# An antibody interface on a ruminant lipocalin

The starting design was an antibody Fv modelled against a lipocalin/cytosolic fatty-acid binding domain-containing protein from Pecora. All structures and binding changes described here are computational predictions, not observations.

Target: MKVLVLSLLLGLVCDAQEADDQKTLSQLSGKWRTVYIASTRPEKIAEDGPFRAHVRYLVFDGEQGTVDFYFYVKLNGEWVAKHVTGQKTENNTYVVEYEGENKFEVIYASDTVLVVSVVNKDKNKKCGEIQLAGIFVKVNDIEEKALEIFKELLKLKGIEEKYIVNFFKGGDCPPCA

Starting design: VH: QVQLQQSRAELARPGASVKMSCKASGYTSINNIMQWVKQRPGQALEWIGYINLNKGTTKNNQKFKDKATLTADKSSSTAYMQLSSLTSDDSAVYYCARKVHAPEYWGQGTTLTVSS VL: DIVLTQSPAILSVTPGDSVSLSCRASQSISEYLHWYQQRSHESPRLLITYTFFLPSGIPSRFSGNGSGTDFTLNINSVETEDFGMYFCQQSTSFPFTFGGGTKLEIK

The predicted pose of the binder on its target:
């Protein structure tokens, strides 16, 4: 399945097809695993951070215009299962209530990889907008193109690569249940 | 926090109609779907259908198309199900539940007894 | 309609035993299978959604696996509170359907 790449990555988007079919995003539903998350606020993705999200399942519902996120976070040393729902605003853009308001965008997607962008307005509202980016995979392999797009996204968001959290290198894993 | 409060038990005669309710509280309205499920004693659950509380649109199991009518009052976050032309086969516990695919929140059930 | 066949109909076990409950679909439902527990006189409780995911508050002794047509609910070291009915449900196509259930009872 070929997927949409947003114009944010102009050097790479000429090879991407634009998908405006809601049925195409619905085909992305399934098991996903977080590989990388990066943020302008590293404490939000550090240990016990609310955006250190171990994704397990995503459901894109084209008829209802929703996306459901099923994930784990570690809070106060304990794994907590989370389920949040986002409402579609544009073809690949959703508003999600979680630790404040989030604008979730699918930047690049294939059958096996998602590159995503999140802009968070913290519930305290004094911190301004928080930039986040991530890669989710269905298999233990990241397409070279997806990694290139992710790194360009980090540059656009002003996130240094040293702030990337690698979920596959940590020994800390939520229950396989 | 999310709570679904269903109306009290109903006793009805064959041929009558009943209307039961399910009021949602304690949550945001991002997911607007309310489902209805039937359970006869000692039997499996049967899906009746759902209603979108915001839009009023429905999806109905064909088996219940002429039996159950789903409506909603958006201002009170309340879903209604009317059962018509009652028979003894309609004696069951009826549950409301949130979300389309995998309802996580269930009401306590409304028992309907149809007897002559 | 997609038929879900659960087996066995009854499992009689002693607390501490580990058990597996089967649910088979009449056609592929991908991973859109959900498991519910229903104790006597209670509403159903979602145990597992999308085959694998345990909602908050579900003990880790529960787990699920499968894909397509063949699905399993596992309970590692059954506790006395686990006795009751277990149903599977598919959500790949309308109408949504439930299995006939497996009763887990004390031996």
């Amino acid at each position: 399945m070929k997927v949409l790449v947003l114009s944010l990555l102009l050097g790479l988007v000429c090879d991407a097809q634009e998908a405006d079919d809601q049925k195409t995003l619905s085909q992305l539903s399934g098991k996903w695993r977080t590989v990388y998350i990066a943020s302008t606020r590293p404490e939000k993705i550090a240990e016990d951070g609310p955006f250190r999200a171990h994704v397990r399942y995503l459901v894109f519902d084209g008829e209802q215009g929703t996306v459901d996120f099923y994930f784990y976070v570690k809070l106060n040393g304990e794994w907590v299962a989370k389920h949040v729902t986002g409402q579609k605003t544009e073809n690949n853009t959703y508003v999600v209530e979680y630790e404040g308001e989030n604008k979730f965008e699918v930047i690049y997607a294939s059958d096996t990889v998602l590159v995503v962008s999140v802009v968070n307005k913290d519930k305290n509202k004094k911190c301004g907008e928080i930039q986040l980016a991530g890669i989710f995979v269905k298999v233990n392999d990241i397409e070279e193109k997806a990694l290139e797009i992710f790194k360009e996204l980090l540059k656009l968001k002003g996130i240094e690569e040293k702030y990337i959290v690698n979920f596959f290198k940590g020994g800390d894993c939520p229950p396989c249940a | 926090q999310v709570q679904l409060q269903q109306s009290r038990a109903e006793l009805a005669r064959p041929g009558a109609s009943v209307k039961m309710s399910c009021k949602a509280s304690g949550y945001t309205s991002i997911n607007n779907i309310m489902q209805w499920v039937k359970q006869r004693p000692g039997q499996a659950l049967e899906w009746i259908g759902y209603i979108n509380l915001n839009k009023g649109t429905t999806k109905n199991n064909q088996k219940f198309k002429d039996k159950a009518t789903l409506t909603a009052d958006k201002s009170s976050s309340t879903a209604y199900m009317q059962l018509s032309s009652l028979t003894s086969d309609d004696s069951a516990v009826y549950y409301c539940a949130r979300k389309v695919h995998a309802p996580e929140y269930w009401g306590q059930g409304t028992t309907l007894t149809v007897s002559s | 309609d997609i038929v879900l066949t659960q087996s066995p109909a009854i499992l009689s076990v002693t607390p501490g035993d580990s058990v597996s409950l089967s649910c088979r679909a009449s056609q592929s439902i991908s991973e859109y299978l959900h498991w519910y527990q229903q104790r006597s006189h209670e509403s159903p409780r979602l145990l597992i959604t999308y085959t694998f995911f345990l909602p908050s508050g579900i003990p880790s002794r529960f787990s699920g696996n499968g894909s397509g047509t063949d699905f399993t609910l596992n309970i590692n070291s059954v506790e006395t509170e686990d006795f009751g009915m277990y149903f599977c449900q598919q959500s790949t196509s309308f109408p949504f359907t439930f299995g006939g259930g497996t009763k887990l009872e004390i031996k």

Numbering runs sequentially along each chain. H: and L: mark the antibody's heavy and light chains; unprefixed residues belong to the target.

The light chain lay across the target's strands. L:Y50 rested against Y57, V59 and Y70, L:F53 against R56, Y70, F71, Y72 and A81, and framework residue L:T49 against Y70. L:E31 hydrogen-bonded to Y57 and, like L:F52, touched loop residue K31. In the heavy chain, H:I33 met loop residue Q64, H:K99 lay beside H83, and H:E104 hydrogen-bonded to that histidine.

Each candidate was made from, and compared with, the best design so far: the incumbent.

## The light-chain loops

With L:E31W, in CDR-L1, predicted affinity decreased sharply. No reliable binding pose emerged. Tryptophan lacks the carboxylate that had bonded to Y57 near the positive K31, and its bulk may also have been hard to accommodate.

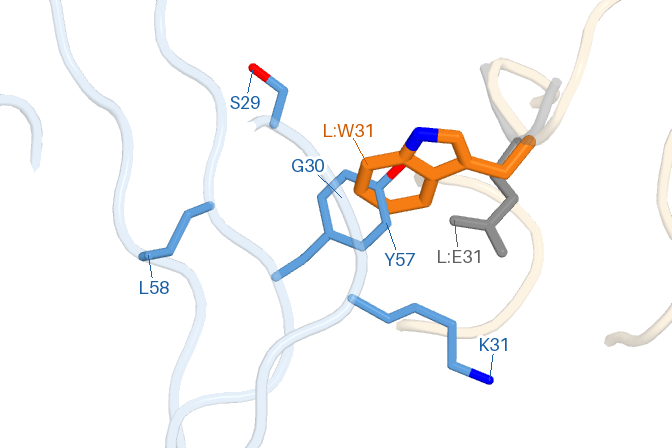
L:E31W overlaid on the earlier pose near K31 and Y57, with the old side chain gray, the new one orange and target residues blue. Only one of the repeated predictions is pictured each time, with dashes for its possible hydrogen bonds; the text follows the consensus of the predictions, so the two can differ.

L:L54F, in CDR-L2, made the antibody far less likely to bind, by the model. The leucine had only grazed Y72 and A81, yet the candidate could not be placed with confidence. Such faint contacts do not explain the loss; perhaps the ring disturbed the loop.

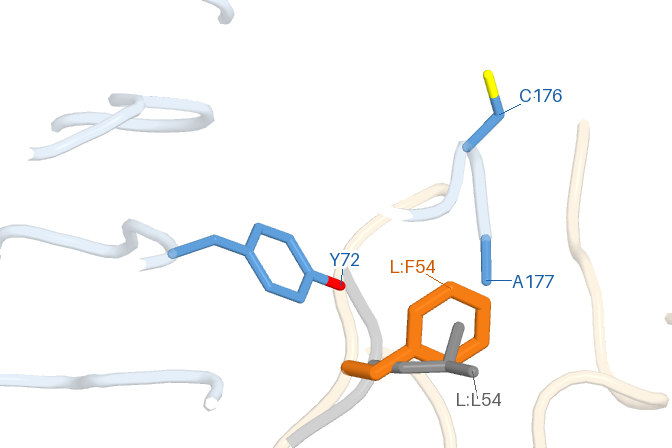
L:L54F overlaid on the earlier pose near Y72, C176 and A177.

L:Y32F, in CDR-L1, scored far below the incumbent in predicted binding. The tyrosine had lightly brushed S29, Y57 and V59, and removing its hydroxyl left the pose uncertain. No hydrogen bond to the target accounted for this sensitivity.

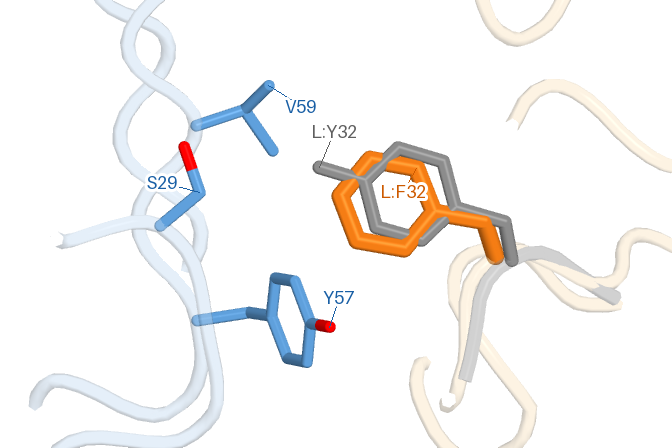
L:Y32F with S29, Y57 and V59.

L:S56N, in CDR-L2, left predicted affinity about the same. Asparagine sat more closely against A81 than serine had, but a polar amide probably gains little from a methyl group. The serine stayed.

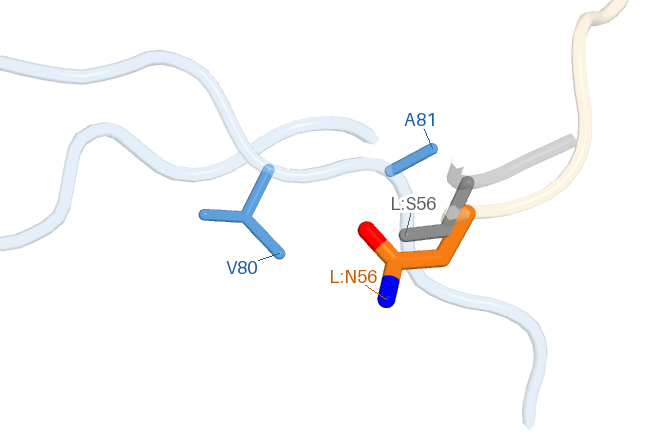
L:S56N with V80 and A81.

L:F52Q, in the same loop, was expected to reduce affinity greatly. Phenylalanine had leaned against K31, whereas glutamine yielded no dependable pose. An aromatic face can suit both a lysine's hydrocarbon stem and its charge, advantages the flexible amide presumably lacked.

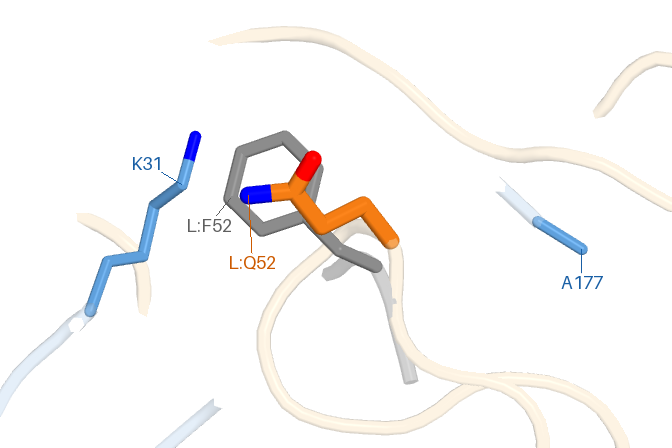
L:F52Q overlaid on the earlier pose near K31 and A177.

The CDR-L2 pair L:Y50T and L:L54Y scored far below the incumbent in the model. The pose became unreliable. Threonine was probably too short to cover Y57, V59 and Y70, while L:Y54 again replaced the leucine with a ring. Either could have been responsible.

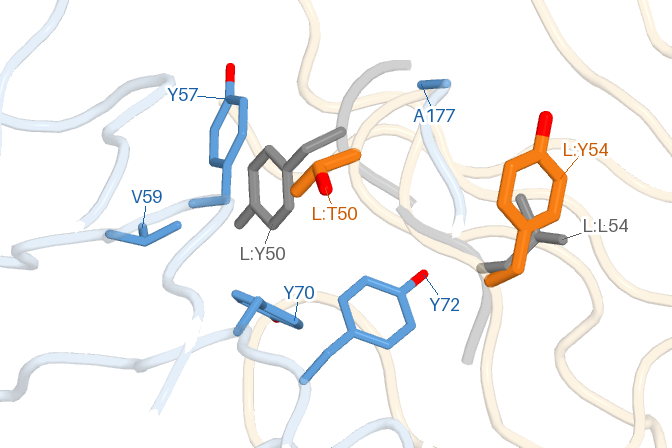
L:Y50T and L:L54Y with Y57, V59, Y70 and Y72.

When H:N31S, in CDR-H1, accompanied L:F52W, predicted affinity decreased steeply. H:N31 had barely reached T85, and the new complex had no trustworthy arrangement. Tryptophan may have been too large for the place beside K31, but its effect was not isolated.

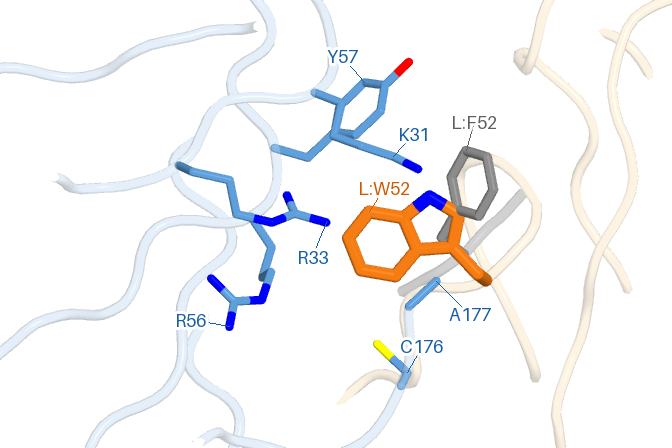
L:F52W with K31, R56 and Y57.

L:S56D made binding much less likely, by the model. The serine's slight contact with A81 gave way to an unresolved pose. Since the similarly sized asparagine had been tolerated, negative charge was the probable difficulty. The starting design remained the incumbent.

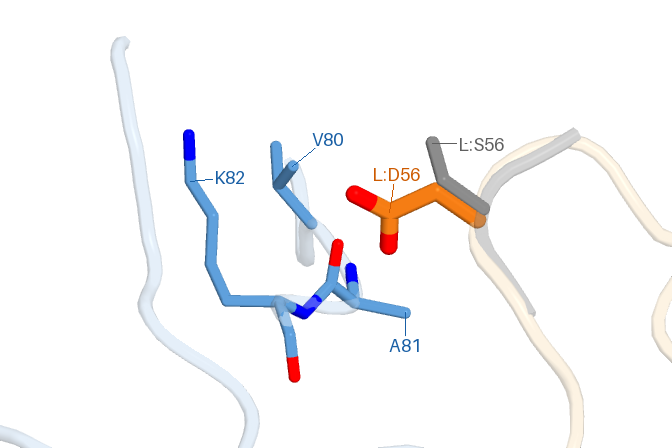
L:S56D overlaid on the earlier pose near V80, A81 and K82.

## The heavy chain around Q64

With H:I33S, in CDR-H1, predicted affinity increased. Isoleucine had merely touched Q64; serine hydrogen-bonded to it, and H:Y50 now settled against the same glutamine. A small hydroxyl group apparently suited this polar loop better than a branched hydrocarbon. The candidate became the incumbent.

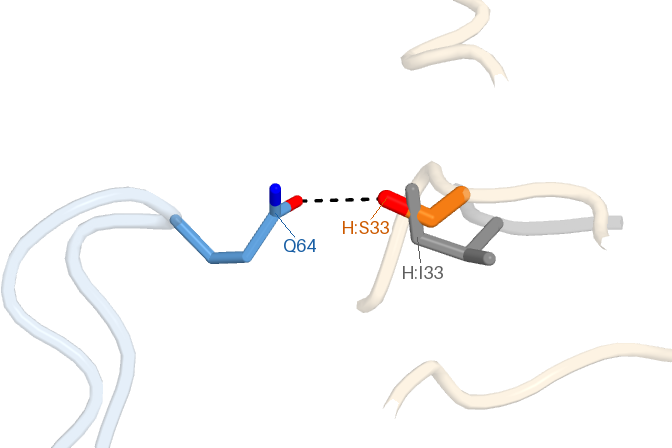
H:I33S with Q64.

H:V100N, in CDR-H3, was expected to enhance affinity. Valine's contact with Q64 was exchanged for a hydrogen bond to T66, plausibly a better use of these polar surroundings. Elsewhere, L:S56 closed on A81 and H:I30 lost contact with T85. This mutation was also carried forward.

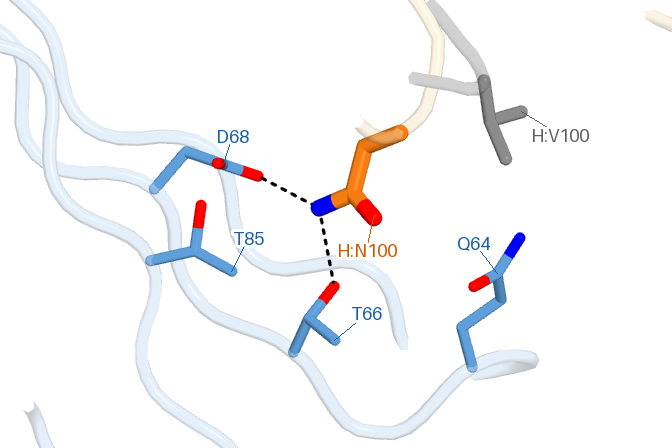
H:V100N with Q64, T66, D68 and T85.

## Contacts along the strands

Together, L:Y50M and L:S56R made the design far less likely to bind, by the model. Methionine still met Y57 and Y70 but missed V59, and arginine gave up the contact with A81 without finding a stable partner. L:Y32 reached V59 and H:H101 bonded to Y70, but hydrogen bonds from H:Y50 to Q64, H:H101 to D61 and H:E104 to H83 disappeared. The disturbance thus crossed both chains, though neither mutation could be blamed alone.

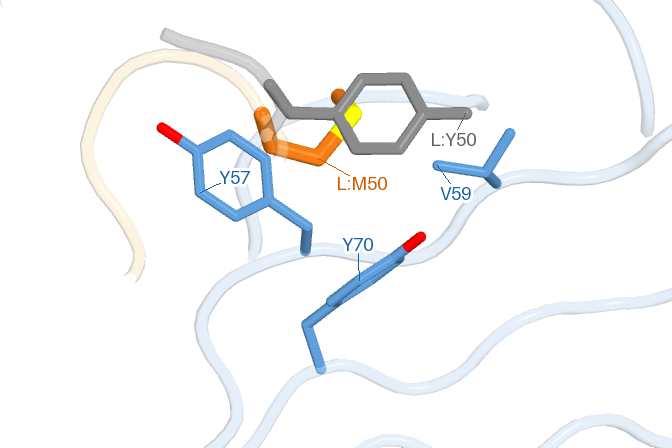
L:Y50M with Y57, V59 and Y70.

Combining H:E104D, in CDR-H3, with L:F53H, in CDR-L2, was expected to reduce affinity severely. The model found no convincing pose. The shorter aspartate may have failed to reach H83, or the smaller, more polar histidine may have fitted poorly in the patch around Y70 and Y72.

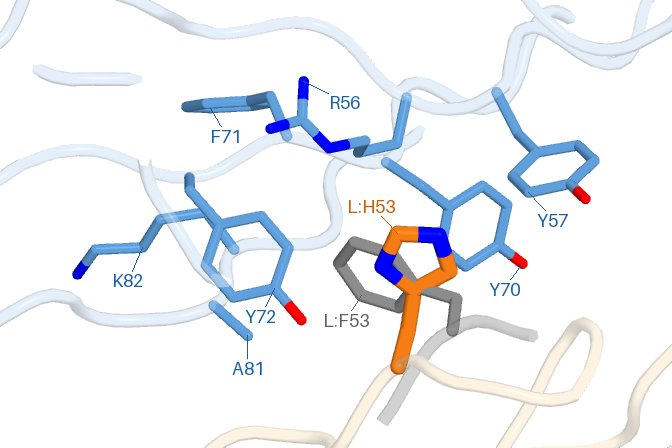
L:F53H with R56, Y70, F71, Y72 and A81.

L:E31S scored below the incumbent in predicted binding. In the incumbent, the glutamate formed a salt bridge with K31 as well as its hydrogen bond to Y57. Serine still touched Y57 but made neither bond, and L:S56 slipped from A81. New contacts from H:N31 to T85 and H:Y50 to E63 did not compensate. Both replacements at L:E31 therefore suggested that the carboxylate mattered.

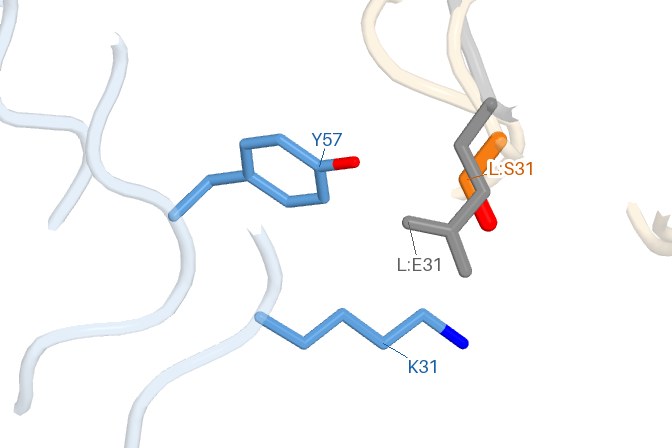
L:E31S with K31 and Y57.

## The margins of the site

With H:N54Y in CDR-H2 and H:K99G in CDR-H3, predicted affinity increased greatly. Tyrosine reached Q87, where asparagine had made no lasting contact. Glycine removed a lysine that by then only skimmed H83, V84 and T85. H:N100 drew against T66 and L:F94 against E63, although H:Y50 lost its hydrogen bond to Q64. The added ring, greater loop freedom or both may have helped. The pair joined the incumbent.

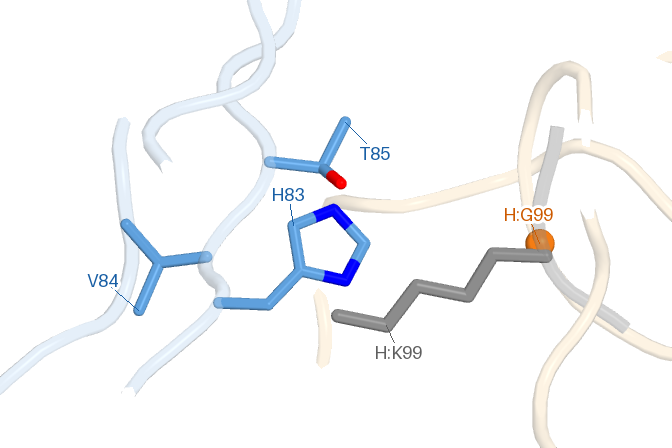
H:K99G with H83, V84 and T85.

L:P55M, in CDR-L2, left predicted affinity essentially unchanged. Methionine, like proline, hardly touched A81, so its length apparently added nothing. The proline was retained.

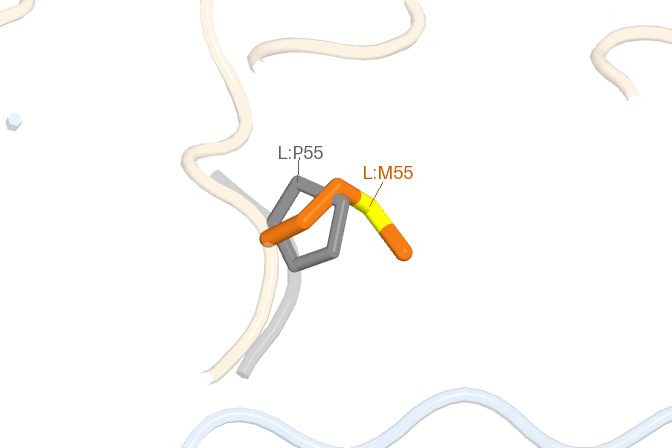
L:P55M, with no target residue close enough to be drawn.

## The resulting complex

The best design carried H:I33S, H:N54Y, H:K99G and H:V100N with the original light chain. It scored far above the start in predicted binding, and its interface was confidently modelled.

Final design: VH: QVQLQQSRAELARPGASVKMSCKASGYTSINNSMQWVKQRPGQALEWIGYINLYKGTTKNNQKFKDKATLTADKSSSTAYMQLSSLTSDDSAVYYCARGNHAPEYWGQGTTLTVSS VL: DIVLTQSPAILSVTPGDSVSLSCRASQSISEYLHWYQQRSHESPRLLITYTFFLPSGIPSRFSGNGSGTDFTLNINSVETEDFGMYFCQQSTSFPFTFGGGTKLEIK

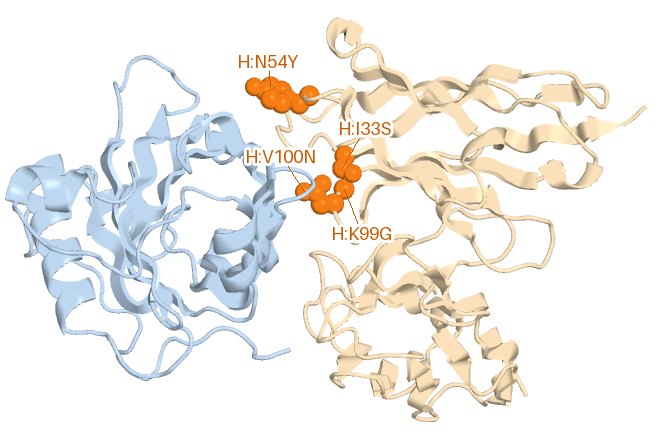
The whole final complex, with the target pale blue, the antibody pale orange and side chains that differ from the start as orange spheres.

## What the target asks of a binder

On the light-chain side, the predictions favor an acidic L:E31 for K31 and Y57, and phenylalanine at L:F52 beside K31. The aromatics L:Y50 and L:F53 covered the strand surface around Y57, V59, Y70 and Y72, although both were replaced only in paired mutations.

On the heavy-chain side, they favor small polar groups: H:S33 for Q64 and H:N100 for T66 and D68. Hydrogen bonds from H:H101 to D61, H:E104 to H83 and H:K55 to the backbone of Q64 supported this region, while H:I30 lay against V95, V96 and E97. Tyrosine at H:54, reaching Q87, and glycine at H:99 were favored as a pair.

The predictions argue against an aromatic ring at L:54, negative charge at L:56, and removing the hydroxyl of L:Y32. Each of these positions barely met the target, so a faint contact did not mean that a residue could be changed freely.